Reshaping a nanobody against hemerythrin

A tryptophan flanked by other hydrophobic side chains marks one helical face of our target, hemerythrin from Bacteroidales. Lysines lie to one side of this patch and acidic residues to the other. The structures here, and every verdict on whether binding rises, falls or holds, come from computation rather than experiment.

Target sequence: MTKTKYNTETTNWNDSYLLGIPMIDNQHKKFFVILDNLETLNQKQEKSEMHSLINELQNYVIYHFQTEEDLMVKSQSPNIDLHVMEHELFRKKVEEFHHSYYNNNEELLNEMISFMRKWLLIHISGTDAEYADSIKNTLGIE

Starting nanobody (VHH): QVQLVESGGGLVQAGGSLRLSCAASGSIADKFLVGWYRQAPGKQRELVAAIGIGDPTYYADSVKGRFTLSRDNAKNTVYLQMNSLKPEDTAVYYCNVRDDDEYWGQGTQVTVSS

Numbering runs sequentially along each chain, not by an antibody scheme. Every swap is made in the binder, on the best design so far, called the parent.

We begin with L33I in CDR1, where the leucine rests on target M85. Predicted affinity is essentially unchanged, and the parent stays. The isoleucine reaches target E86 and L89 as well, but the wider contact brings no evident gain.

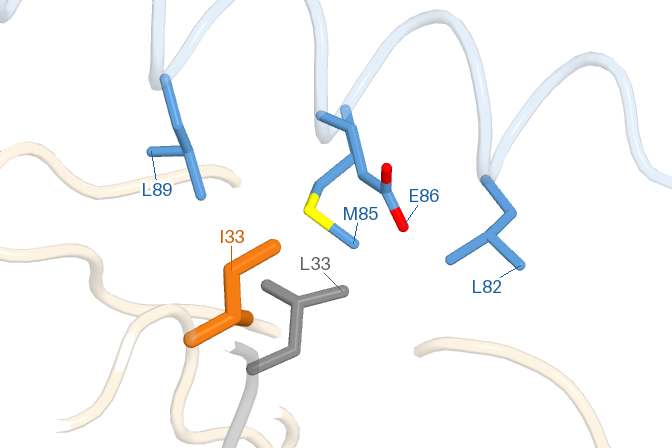
L33I beside target L82, M85, E86 and L89, with the old side chain gray, the new one orange and the target's residues blue. Dashes in these pictures mark polar contacts in a single prediction; the text counts only contacts that most of the models share.

In CDR2, I53K replaces an isoleucine lying against target F115. Predicted affinity is lower, and the binder cannot be placed reliably. A lysine may be unwelcome so close to target K118.

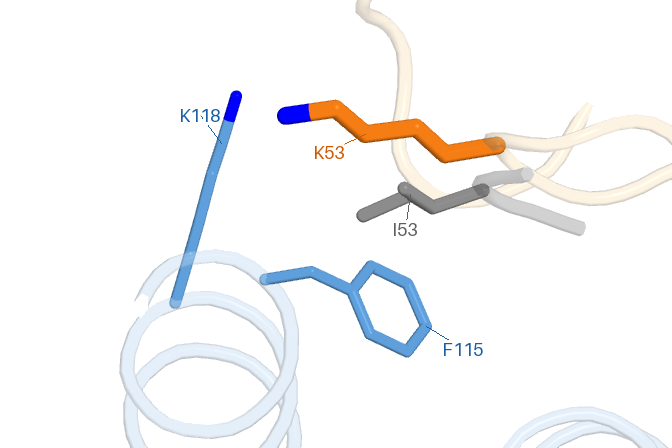
I53K, overlaid on the parent's pose, with target F115 and K118.

A50E changes a CDR2 alanine that touches target M85. This design has much lower predicted affinity and no dependable pose. A larger, charged side chain probably fits poorly where a methyl group met the methionine.

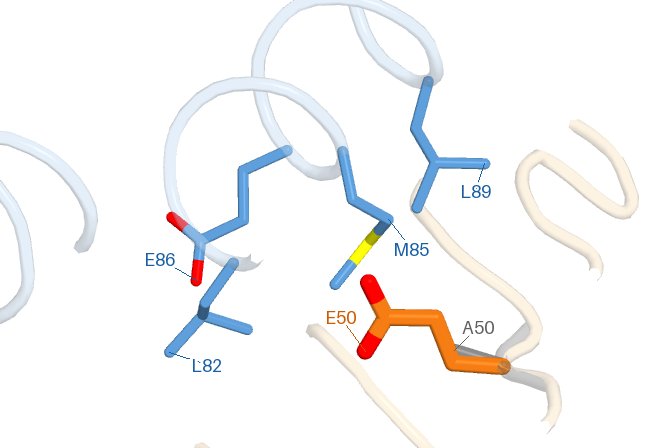
A50E, overlaid on the parent's pose, with target L82, M85, E86 and L89.

Next, G54F in CDR2 joins D99E in CDR3. The glycine grazes target K93, and the aspartate grazes target I122. Predicted affinity falls steeply, leaving no trustworthy model of the complex. The loop may need glycine's small size or flexibility, though either swap could be responsible.

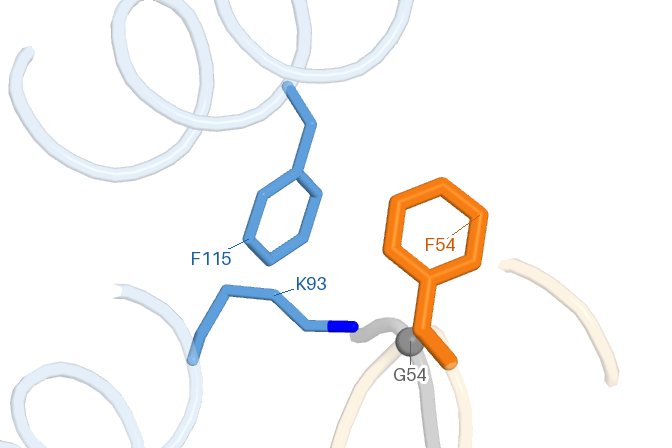
G54F with target K93 and F115.

I53S and P56V alter two CDR2 contacts, the isoleucine on target F115 and the proline on target L89, K92 and K93. The pair lowers predicted affinity. With the pose uncertain, no contacts explain the loss, although trimming one side chain while removing a rigid proline might loosen the loop.

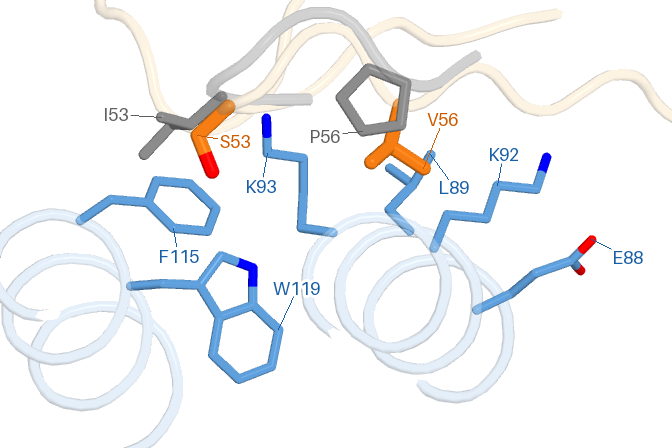
P56V and I53S, overlaid on the parent's pose, with target L89, K92, K93 and F115.

Another design combines D30E, P56M and Y58R. Binder D30 in CDR1 makes a backbone hydrogen bond to target K118, while P56 and Y58 share target L89, the tyrosine also covering target M85. Predicted affinity is far lower, and no clear binding mode emerges. An arginine near target K92 is one possible cause.

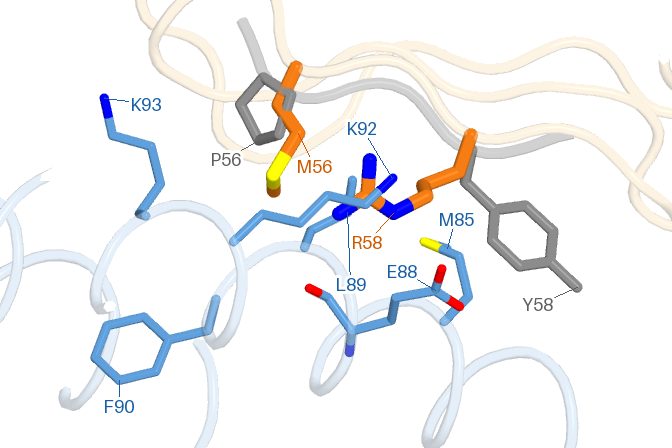
Y58R and P56M, overlaid on the parent's pose, with target M85, E88, L89 and K92.

D30L with I53K changes the residues that meet target K118 and F115. The result is much lower predicted affinity, again without a reliable pose. The loss exceeds that of I53K alone, so D30L seems to add harm, perhaps by removing a negative charge near the target lysine.

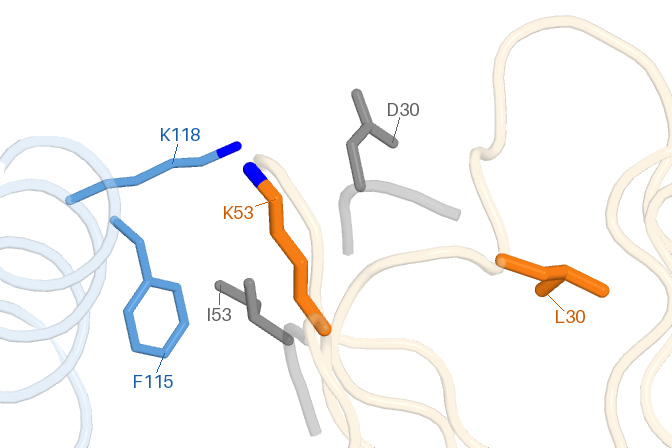
I53K and D30L, overlaid on the parent's pose, with target F115 and K118.

D30T and I53A put small, neutral residues at those same contacts with target K118 and F115. Predicted affinity drops sharply, and the binder's placement is unresolved. Lost charge, lost packing or both could account for it.

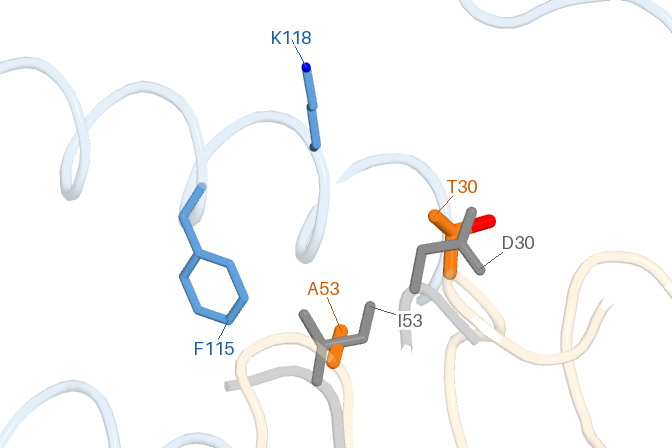
I53A and D30T with target F115 and K118.

K31V replaces a CDR1 lysine that has no lasting contact with the target. Predicted affinity is higher, and this becomes the parent. The valine only brushes target K118, so packing hardly explains the gain. Removing a positive charge near that lysine may relieve repulsion.

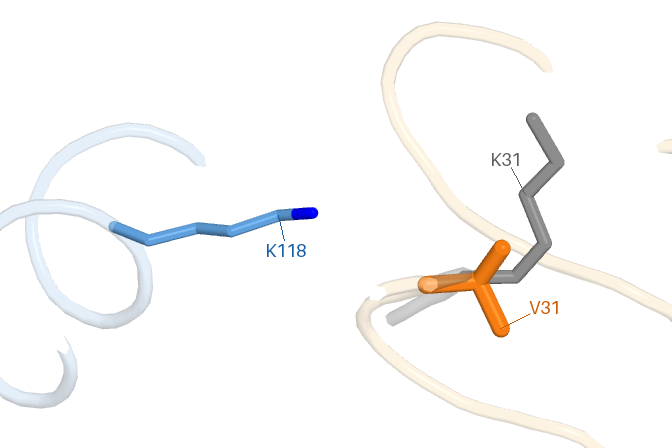
K31V with target K118.

Onto this parent go L33I, P56V and E102R. The leucine touches target M85, the proline touches target L89, K92 and K93, and the CDR3 glutamate has no steady partner. Together they raise predicted affinity, and all three are carried forward.

Binder I33 adds target E86 and L89, and V56 keeps the proline's partners. R102 lies on target L82 and forms salt bridges with target E86 and E130. The framework joins in, with R45 pairing with target D81 and W104 resting on target L82. Binder R98 trades a salt bridge to target E130 for a hydrogen bond to the backbone of target I122, while D30 lets go of target K118 and Y58 of target M85. Reversing a charge beside an acidic patch is the likeliest source of the gain, but this design does not isolate it.

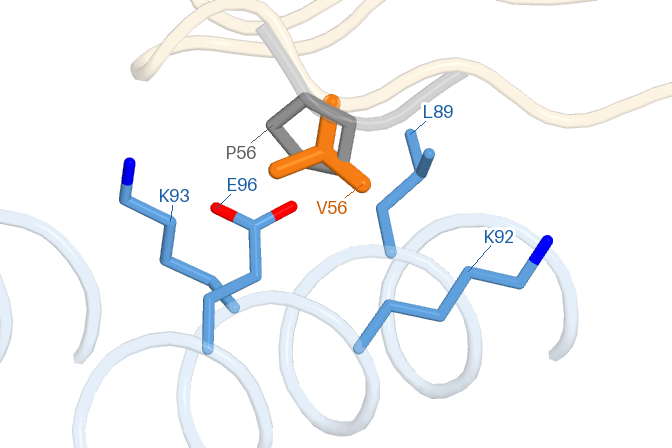
P56V with target L89, K92, K93 and E96.

A50M and R102V replace the alanine on target M85 and the arginine bridging target E86 and E130. Predicted affinity is far lower, with no convincing pose. Valine cannot form those salt bridges, and methionine, like glutamate earlier, may be too large for position 50.

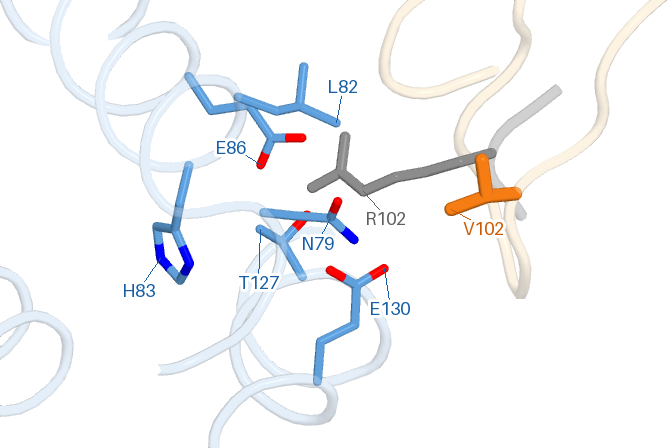
R102V with target L82, H83, E86 and E130.

F32R, A50L and R98L come together. Binder F32 nestles among target E86, W119, I122 and H123, A50 meets target M85, and R98 bonds to target E86, I122 and T127. A large fall in predicted affinity follows, and the complex cannot be modelled with confidence. Giving up an aromatic anchor and a polar network while crowding position 50 offers several plausible causes.

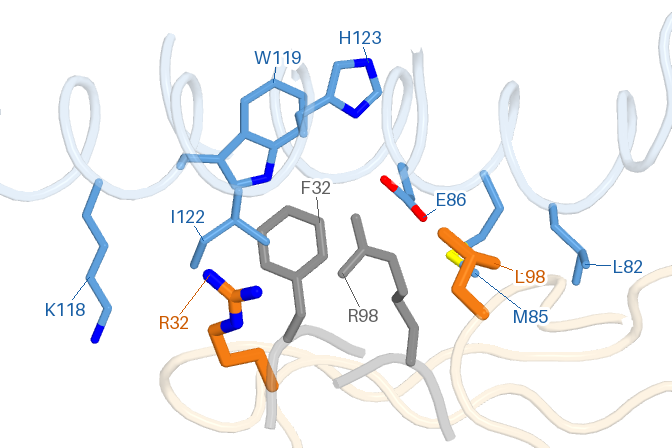
F32R and R98L, overlaid on the parent's pose, with target E86, W119, I122 and H123.

F32W enlarges the ring against target W119 and H123, and G54Y replaces a glycine that now makes a backbone hydrogen bond to target K93. Predicted affinity comes out much lower. The tryptophan keeps target E86, W119 and I122 but loses H123. The tyrosine lies on target K93 and F115, and binder V56 loses that lysine. The added bulk may disturb a close fit at either position.

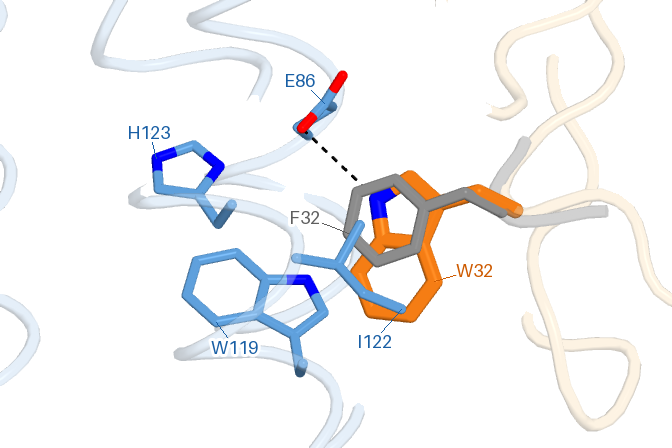
F32W with target E86, W119, I122 and H123.

I53E and R102E put acids in place of the isoleucine, now against target F115 and K118, and the arginine on target L82, E86 and E130. This lowers predicted affinity. Binder E53 still touches target F115, but E102 has no steady partner, and R45 loses target D81. Gains elsewhere, including a salt bridge from binder D99 to target K118, do not compensate. The acidic patch probably repels E102, though E53 may share the blame.

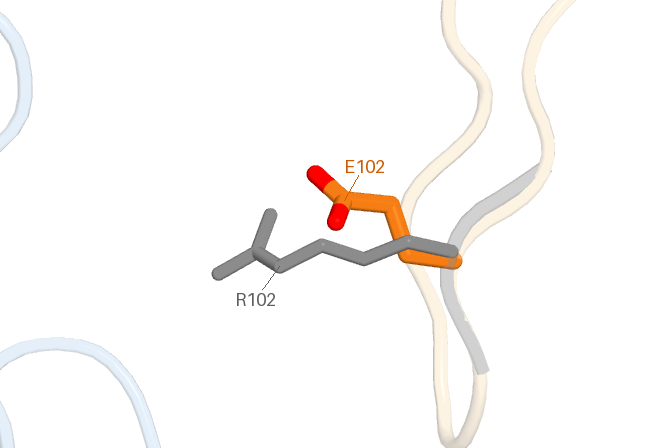
R102E, with the parent overlaid on the new pose and no target residue near enough to draw.

G52L, Y58H and R102A change a CDR2 glycine skimming target L89, the tyrosine now on target E88, and the arginine between target E86 and E130. Predicted affinity is much lower, and the pose is uncertain. Losing the arginine's salt bridges would fit the earlier results, but the three effects cannot be separated.

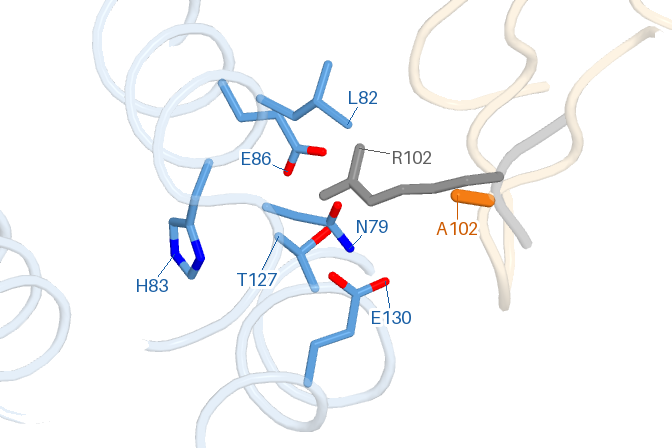
R102A with target L82, H83, E86 and E130.

I53S is now paired with Y58L, replacing the isoleucine on target F115 and K118 and the tyrosine on target E88. Predicted affinity rises, making this the parent. The serine still touches target F115, and the leucine settles on target L89. That hydrophobic match may be the benefit, although neither swap was tried alone. Position 53 evidently can do without a large hydrophobic residue here.

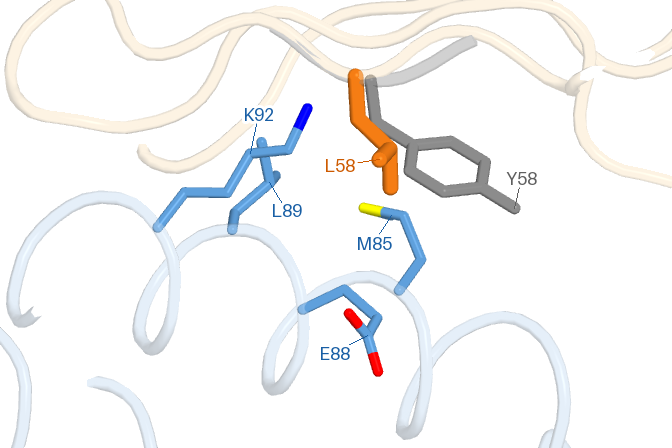
Y58L with target M85, E88, L89 and K92.

A29S, G52L and N96F alter residues with little contact: the alanine has no steady partner, the glycine skims target L89, and the asparagine skims target L82. Predicted affinity holds about level, so the parent is kept. Binder S29 stays free, L52 reaches target L89, K93 and F115, and F96 meets target M85. Binder D55 pairs with target K93 but also approaches the like-charged target E96, while F32 loses target E86 and V56 loses target L89. The gains and losses plausibly cancel.

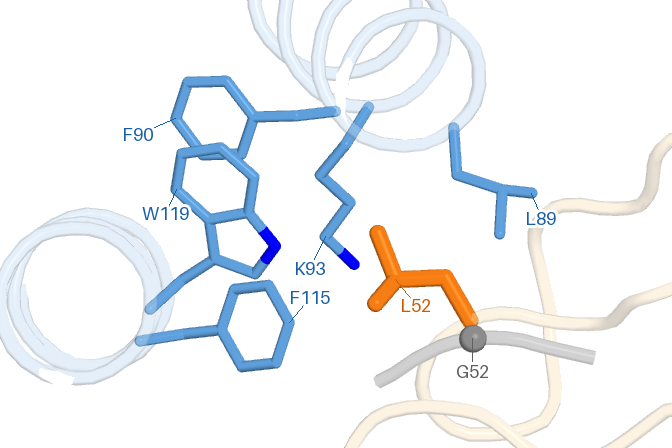
G52L with target L89, K93, F115 and W119.

F32W and R102Y replace the phenylalanine beside target W119 and the arginine bridging target E86 and E130. Predicted affinity is far lower, with no reliable pose to inspect. Both swaps echo earlier losses, suggesting an oversized ring, a missing charge or both.

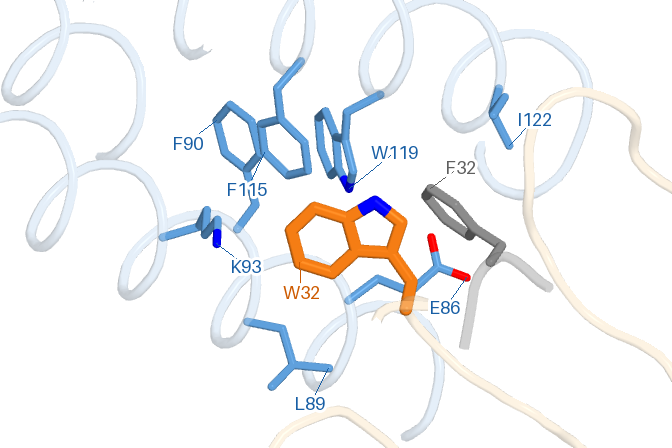
F32W with target E86, L89, W119 and I122.

The best design overall therefore carries K31V, L33I, I53S, P56V, Y58L and E102R. Its predicted affinity is much higher than the starting nanobody's, and its interface is modelled with confidence.

Final sequence: QVQLVESGGGLVQAGGSLRLSCAASGSIADVFIVGWYRQAPGKQRELVAAIGSGDVTLYADSVKGRFTLSRDNAKNTVYLQMNSLKPEDTAVYYCNVRDDDRYWGQGTQVTVSS

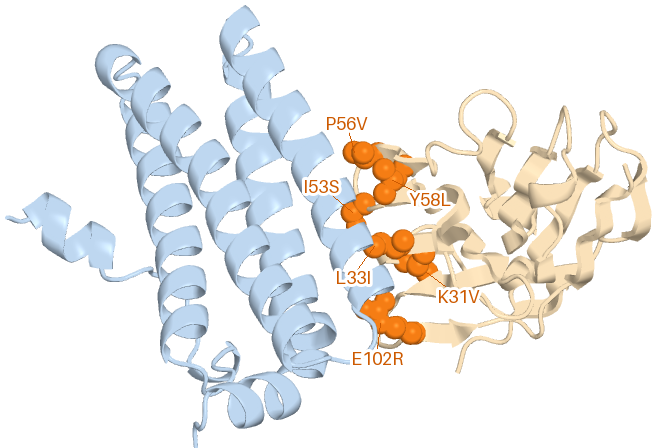
The whole final complex, with the target pale blue, the binder pale orange and the side chains that differ from the start as orange spheres.

For this target, the predictions favor a binder with a compact hydrophobic center and arginines facing the acidic edge. Binder F32 sits against target W119, I122 and H123, while I33, L47, A50, V56 and L58 cover target M85 and L89. Binder R45, R98 and R102 answer the charges of target D81, E86 and E130, and Y37 and W104 rest on target L82. Toward the target's lysines, the predictions favor neutral residues, valine at binder position 31 and serine at 53 when paired with L58. They disfavor lysine at 31 or 53 and glutamate at 50. On the less direct evidence of combined swaps, they also argue against bulk at 50 or 54 and against replacing binder D30, F32, R98 or R102.